Designing a minibinder against an Aquificota TRX domain protein

The target is a spermatogenesis-associated protein 20-like TRX domain-containing protein from Aquificota, possibly just one domain of it. Its binding site combines a strand, neighbouring loops and helical surfaces.

Target sequence: MRSVVVFLLLVFSISYGDVKWYGLNDGFKKAQKEKKLVMIYIYSPKCHYCKEMDATTFKDKKVQDTINRYFVPIKVRKCSEDGMFVRAEYGYLGTPTFHFITPTGEKIKSIFGAWPKEDFLKILKYFYSGAYKTKPMTEYFMEEQ

Starting binder, 63 residues: SNLEKYAGNREPMRVALLIYNELMDGSIEDVEAFLKMLAKSSGVSLKTVRKIFADVEKELKKQ

Backbone model:
Amino acid sequence: MRSVVVFLLLVFSISYGDVKWYGLNDGFKKAQKEKKLVMIYIYSPKCHYCKEMDATTFKDKKVQDTINRYFVPIKVRKCSEDGMFVRAEYGYLGTPTFHFITPTGEKIKSIFGAWPKEDFLKILKYFYSGAYKTKPMTEYFMEEQ
Amino acid sequence: SNLEKYAGNREPMRVALLIYNELMDGSIEDVEAFLKMLAKSSGVSLKTVRKIFADVEKELKKQ
Repeated sequence: MRSVVVFLLLVFSISYGDVKWYGLNDGFKKAQKEKKLVMIYIYSPKCHYCKEMDATTFKDKKVQDTINRYFVPIKVRKCSEDGMFVRAEYGYLGTPTFHFITPTGEKIKSIFGAWPKEDFLKILKYFYSGAYKTKPMTEYFMEEQ
Repeated sequence: SNLEKYAGNREPMRVALLIYNELMDGSIEDVEAFLKMLAKSSGVSLKTVRKIFADVEKELKKQ
């Protein structure tokens, strides 16, 4: 990430490599400081759809760039201490669950399921564009072409 | 789960996920209009969309 900071004199919008998953506490501190939305990803090692997302959608360069640029991503295992806390605090829809949360810790919306990269990019844009404040997700999803 | 029958079938699975999430939110005001919109947008027949809706409802009952 220091290379991206130096590169801001050249090309500031490029984010390199895998999604930069934060721990629960450090992630929320970063989100509050930087005024970014939080995306919590609840996963399980035996979850087939989680494995699919980890191997496909989260490996896509545009998905990685979008997440790292507009969100503070936090990854928690379902049955860990942090996973049990997140499930109690924000809920649980099955694996995978994604919680989109304000910088101050208020839940915006939870999303269930494994999504291919094109669909997940629409979901991310629904949140980072602020569209969630004015319209339902499926309406946005079907209009955003 | 009731949704695994749609795995590997992109448009029906997308429809299933959209229905699942909208039902969990309680945000569907007019079910028939919603299903017609999904069929038109996805290219999945309305008959199949209705079947997917029933499967998602059944899956949610298990929770």

Initially, the binder's first helix lies across target Phe112, Trp115 and Phe141, with salt bridges at either end, while its second helix meets target Thr138 and Met142. All structures and outcomes here are computed predictions, and none comes from an assay. Each candidate carries two binder substitutions and is compared with the parent, meaning the best design so far.

1. Leu3 to Tyr with Tyr20 to Phe is predicted to bind worse. In helix 1, Phe20 still rests on target Phe112 but lacks the hydroxyl for a hydrogen bond to the target's Leu93 backbone. Loop position 3 loses its faint contacts, and binder Met13 leaves target Tyr49, so the cause is uncertain.

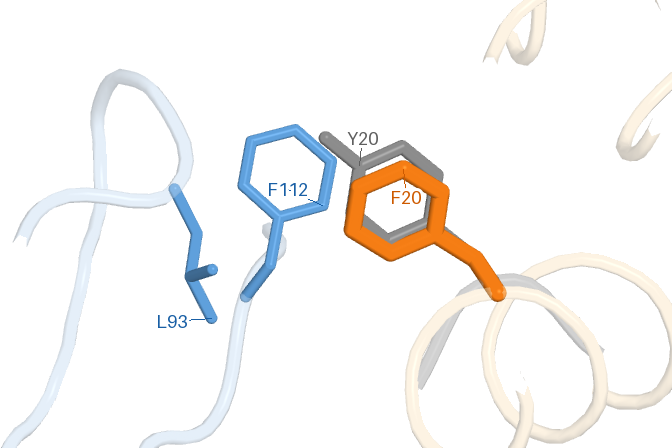
Tyr20 to Phe beside target Leu93 and Phe112, with the old side chain gray, the new one orange and target residues blue. The close-ups each come from a single predicted structure, whose polar contacts are dashed; some don't hold up in repeat predictions, and the text doesn't count them.

2. For Leu3 to Lys with Ser41 to Ile, the predicted effect is negative. Lys3 settles against target Tyr49 while binder Met13 loses that contact. In helix 2, Ile41 meets target Met142 as serine did. With other contacts gained, the decline has no clear explanation.

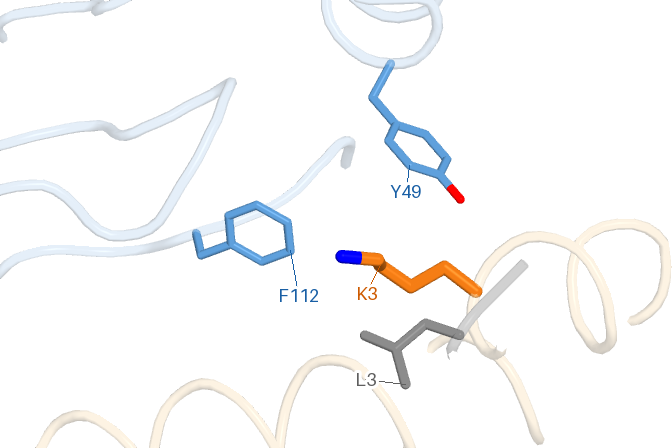
Leu3 to Lys near target Tyr49 and Phe112.

3. Leu18 to Lys with Ser41 to Met is predicted to bind far worse, and no reliable pose emerges. The parent's Leu18, in helix 1, sits against target Trp115 and Phe141. Burying a charge between these aromatic rings is probably costly, though Met41 may contribute.

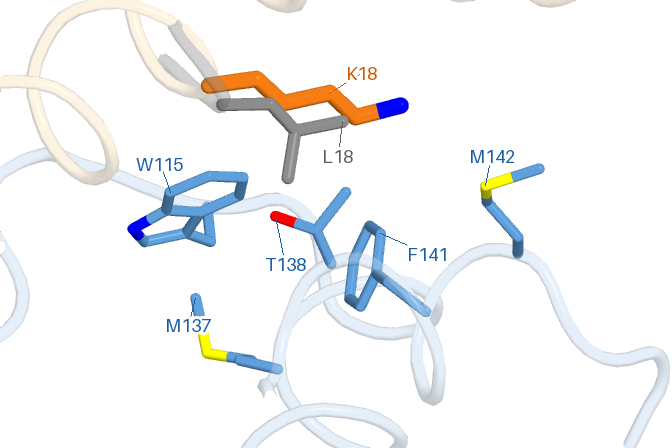
Leu18 to Lys with target Trp115, Phe141 and their neighbours.

4. Tyr20 to Leu with Ser41 to Phe leaves predicted binding about the same. The pose shifts, and Leu20 only grazes target Leu93 and Phe112, while Phe41 reaches target Phe141 as well as Met142. Gains and losses may cancel, and the parent stays.

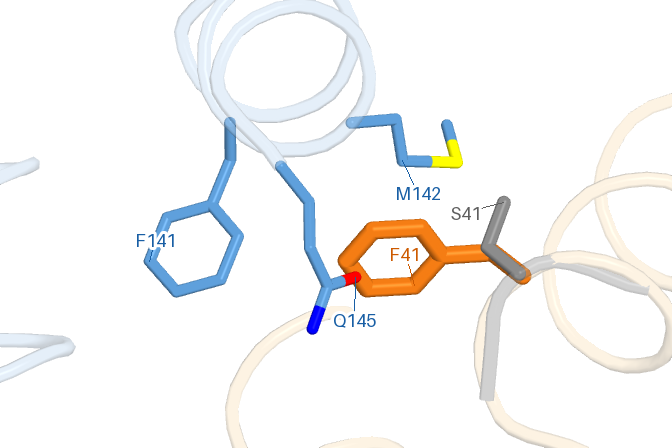
Ser41 to Phe beside target Phe141, Met142 and Gln145.

5. Pairing Leu18 to Thr with Tyr20 to Lys has a strongly negative predicted effect. The binder cannot be placed with confidence. Both original side chains lie on target aromatics, so polar replacements plausibly remove too much hydrophobic surface.

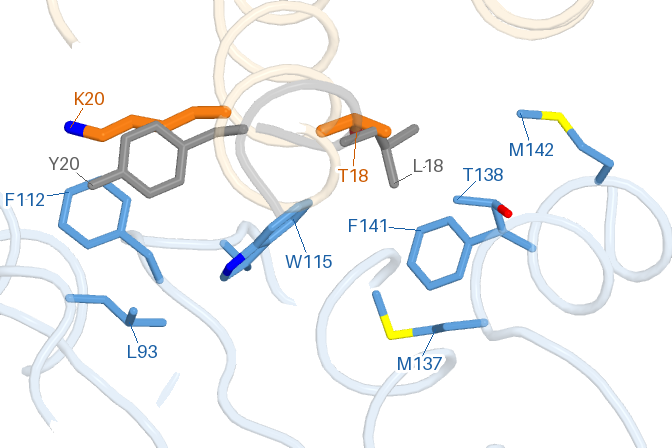
Leu18 to Thr and Tyr20 to Lys with target Leu93, Phe112, Trp115 and Phe141.

6. With Glu22 to Gln and Gln63 to Val, the candidate is predicted to bind worse. Gln22 keeps helix 1's hydrogen bond to target Thr138, and the terminal residue loses only a glancing contact. However, the pose moves and binder Arg10 and Arg14 lose their salt bridges to target Glu118 and Asp119, which may explain the decline.

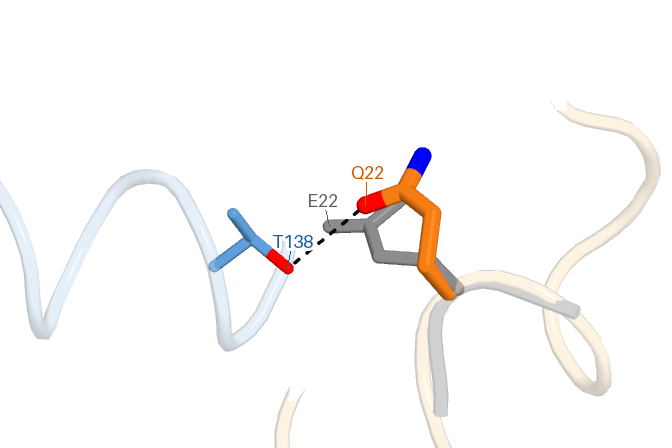
Glu22 to Gln at target Thr138, with the old binder overlaid on the new pose.

7. Leu17 to Lys with Gln63 to Phe is predicted to bind much worse. Lys17, midway along helix 1, keeps target Trp115 but trades packing on Phe112 for a hydrogen bond to the Ala114 backbone. That apparently fails to offset the loss of the binder's Arg10 salt bridge and Tyr20 hydrogen bond. Phe63 makes no lasting contact.

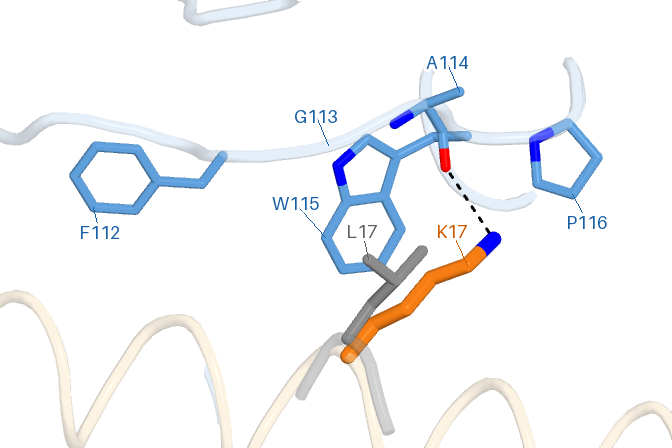
Leu17 to Lys along target Phe112 through Pro116.

8. Glu4 to Asp with Ser41 to Gly is predicted to bind better. Loop position 4 brushes target Tyr49 either way. Gly41 largely gives up target Met142, while binder Met37 gains target Thr138. Removing the side chain may let helix 2 settle differently, although neither substitution is isolated. Both carry forward into the new parent.

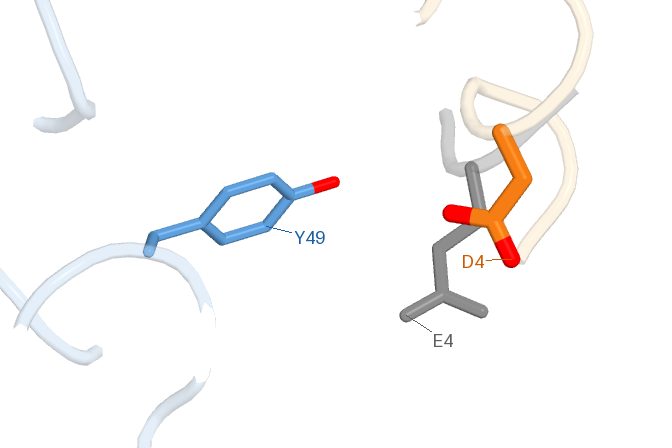
Glu4 to Asp near target Tyr49.

9. The predicted effect of Glu22 to Asn with Phe34 to Gln is strongly negative. Asn22 retains the hydrogen bond to target Thr138, but neither it nor Gln34, in helix 2, packs firmly there as the old residues did. Polar bonding alone may not suffice around this threonine.

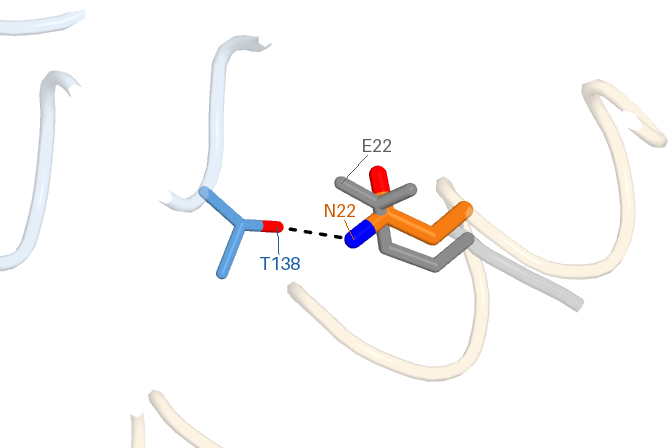
Glu22 to Asn beside target Thr138.

10. Leu18 to Val with Tyr20 to Trp is predicted to bind far worse. The shorter Val18 touches target Thr138 and Phe141 but no longer Trp115. Trp20 keeps target Phe112 without the bond to Leu93, and binder Arg10 loses its salt bridge. Insufficient reach at position 18 is one likely factor.

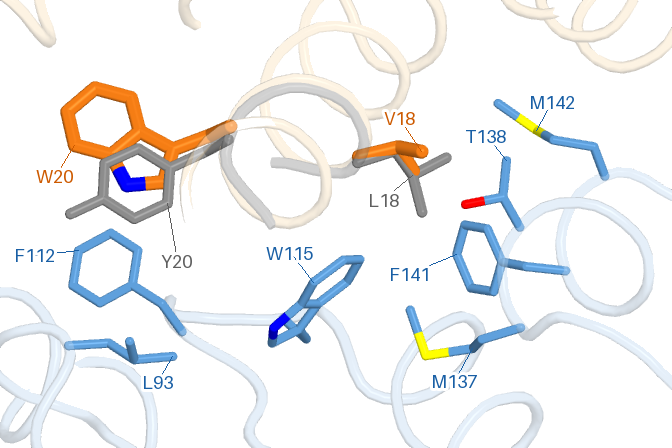
Leu18 to Val and Tyr20 to Trp with target Leu93, Phe112, Trp115 and Phe141.

11. For Pro12 to Glu with Tyr20 to Leu, the predicted effect is positive, and both enter the parent. Leu20 keeps target Phe112 but drops the bond to Leu93. Packing redistributes: binder Leu18, Met24 and Leu38 gain target Thr138, Phe112 and Met142 respectively, while binder Leu17 and Asn21 lose some. Position 12 has no stable contact before or after, but replacing proline may steady helix 1.

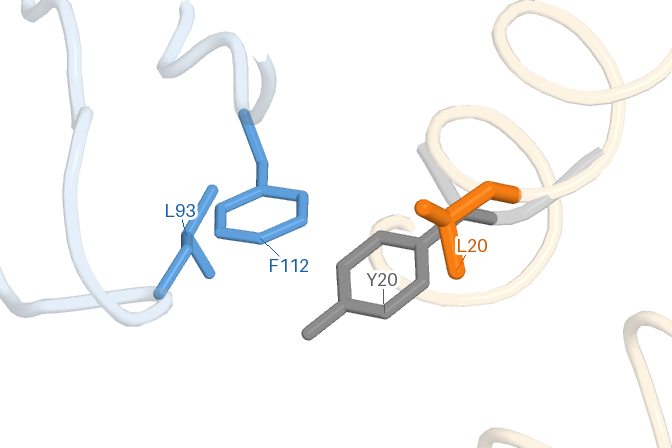
Tyr20 to Leu beside target Leu93 and Phe112.

12. Phe34 to Tyr with Ala54 to Ser has an essentially neutral predicted effect, so neither is kept. Tyr34 adds a hydrogen bond to its packing on target Thr138, perhaps only repaying the cost of taking its hydroxyl out of water. Position 54, in helix 3, stays off the interface.

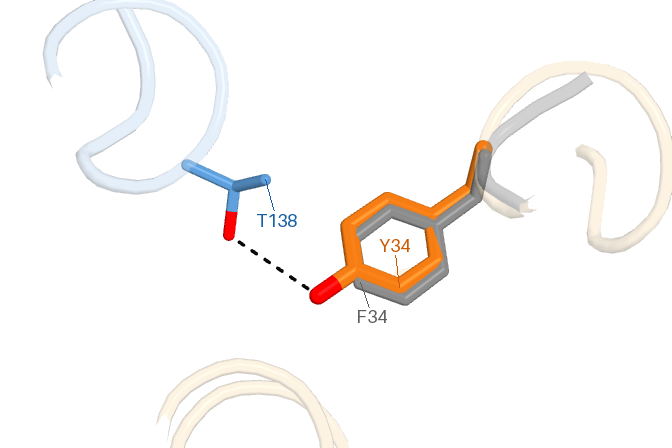
Phe34 to Tyr at target Thr138.

13. Asp4 to Glu with Leu18 to Glu is predicted to bind much worse. Position 4 has no steady contact in either form, which points to Glu18. It only skims target Trp115, Thr138 and Phe141, where leucine packed, suggesting that a carboxylate is poorly suited to this largely nonpolar patch.

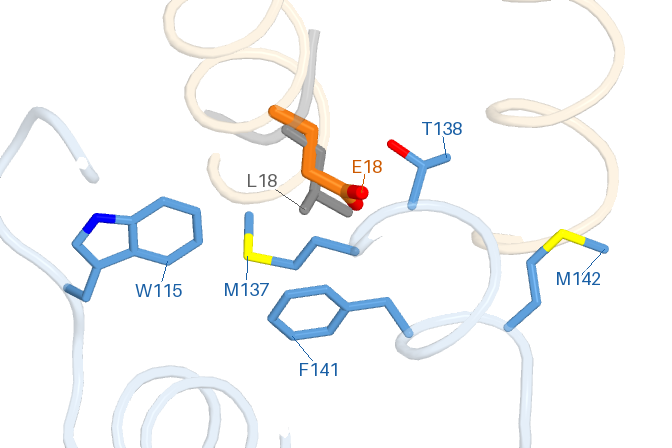
Leu18 to Glu among target Trp115, Thr138 and Phe141.

14. Combining Arg14 to Tyr with Met24 to Val has a negative predicted effect. Tyr14 preserves packing on target Asp119 and Phe141 and adds Met142, but cannot form the salt bridge to Asp119. Val24 keeps target Phe112 and loses Leu93. Lost charge pairing and shorter reach could both matter.

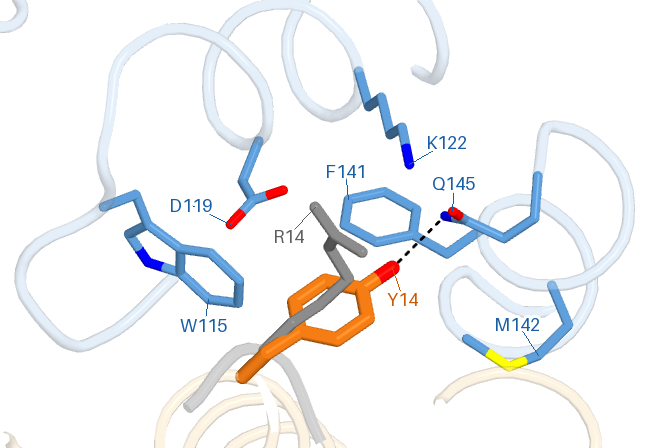
Arg14 to Tyr with target Asp119, Phe141 and Met142.

15. Arg10 to Asn with Glu22 to Phe is predicted to bind far worse. The salt bridge to target Glu118 and the hydrogen bond to Thr138 disappear as the pose shifts. Phe22 lies against target Met137, Thr138 and Phe141, but that packing seems a poor exchange for the polar contacts.

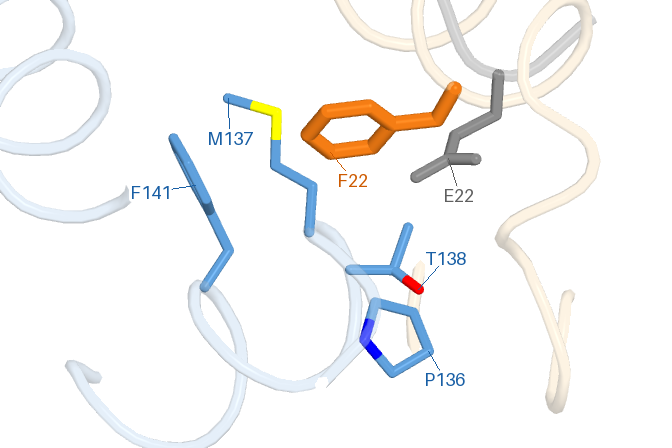
Glu22 to Phe near target Pro136, Met137, Thr138 and Phe141.

16. For Asn21 to Lys with Met24 to Ile, the predicted effect is strongly negative, with no dependable pose. In the parent, Asn21 hydrogen-bonds to the backbone of target Phe112, and Met24 spans target Leu93 and Phe112. A compact amide probably fits against the strand better than a long, charged side chain.

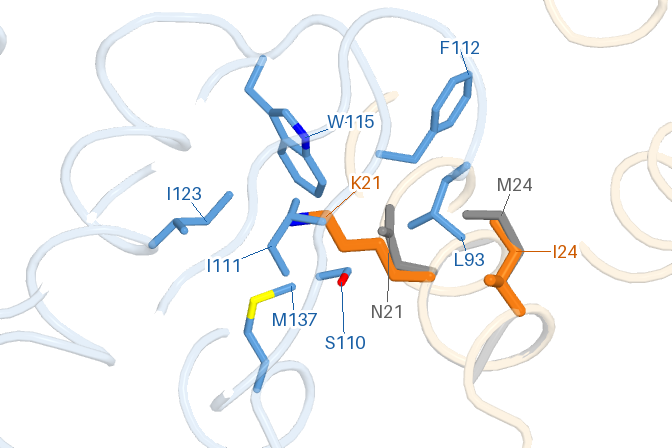
Asn21 to Lys and Met24 to Ile, overlaid on the parent's pose, with target Leu93, Ile111 and Phe112.

17. Arg10 to Gly with Asn21 to Glu is predicted to bind much worse, and the binder's placement is uncertain. Glycine cannot pair with target Glu118, while glutamate lacks the amide hydrogens that asparagine can offer the target's Phe112 backbone. Either could be responsible.

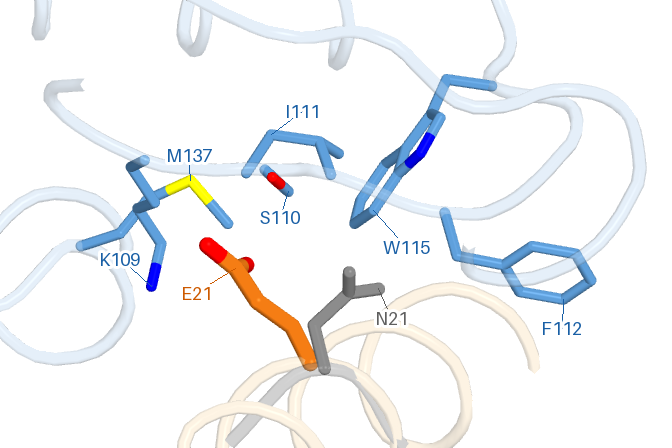
Asn21 to Glu, overlaid on the parent's pose, along target Lys109 through Phe112.

18. Glu22 to Leu with Asp25 to Leu has a large negative predicted effect. Leu22 loses target Thr138, and Leu25 exchanges a salt bridge with target Lys109 for packing on Leu93. Binder Leu18 also leaves target Trp115. This end of helix 1 appears to depend on its polar partners.

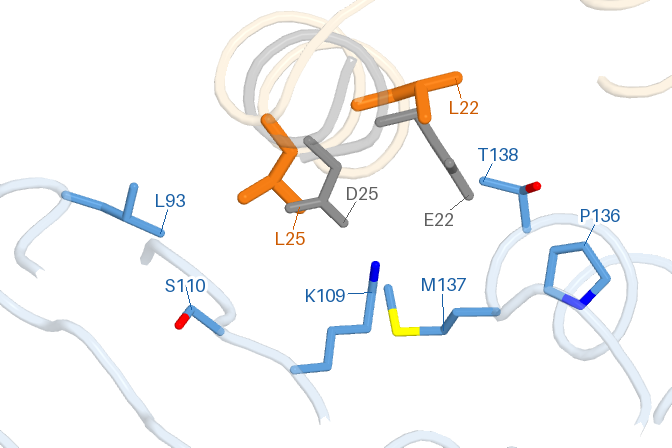
Glu22 to Leu and Asp25 to Leu with target Leu93, Lys109 and Thr138.

19. With Leu17 to Ala and Asn21 to Arg, the candidate is predicted to bind far worse. No trustworthy pose is available, but alanine probably falls short of target Trp115, and arginine may be too bulky for asparagine's place beside the target's Phe112 backbone.

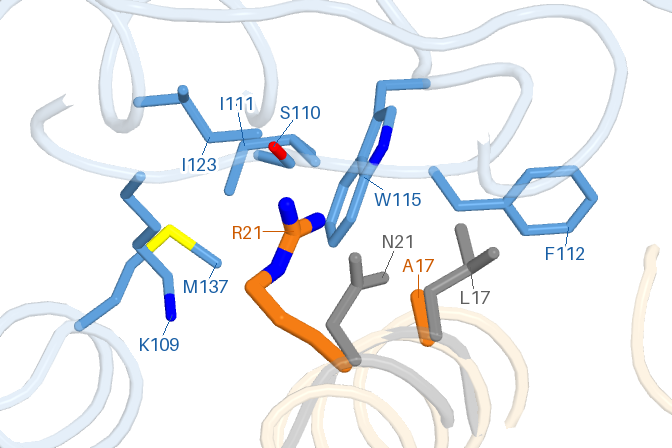
Leu17 to Ala and Asn21 to Arg, overlaid on the parent's pose, with target Phe112 and Trp115.

The best design is candidate 11, carrying Glu4 to Asp, Pro12 to Glu, Tyr20 to Leu and Ser41 to Gly. It is predicted to bind far better than the start, with a confidently modelled interface.

Final sequence: SNLDKYAGNREEMRVALLILNELMDGSIEDVEAFLKMLAKGSGVSLKTVRKIFADVEKELKKQ

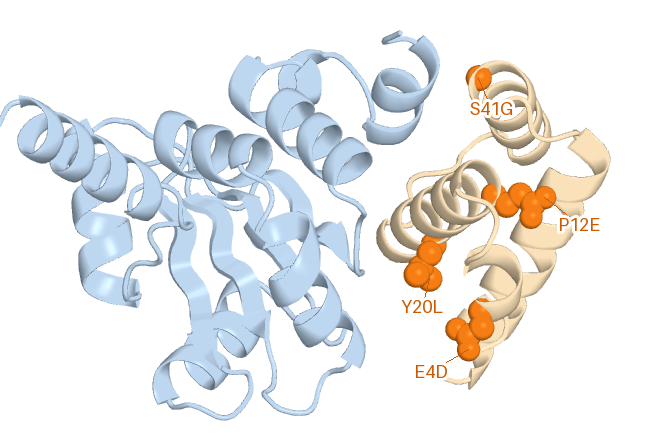
The final complex, with the target pale blue, the binder pale orange and side chains that differ from the start as orange spheres.

The predictions favor a hydrophobic centre on binder helix 1: Leu17 on target Trp115, Leu18 across target Trp115, Thr138 and Phe141, and Leu20 and Met24 on target Phe112. Position 18 has the most consistent evidence, since every candidate with a charged or shorter residue there is predicted to bind far worse. Position 20 can do without tyrosine's hydrogen bond, at least as leucine alongside Glu12.

Around that centre, they favor specific polar partners: binder Arg10 and Arg14 for target Glu118 and Asp119, binder Asn21 for the target's Phe112 backbone, and binder Glu22 and Asp25 for target Thr138 and Lys109. On helix 2, nonpolar Phe34, Met37 and Leu38 cover the target's Thr138 and Met142 patch, with glycine at position 41.

Because substitutions come in pairs, individual preferences remain inferences. Taken together, the predictions argue against charge at binder positions 17 and 18, long charged residues at 21, and trading the flanking salt bridges and the Glu22 hydrogen bond for extra hydrophobic contact.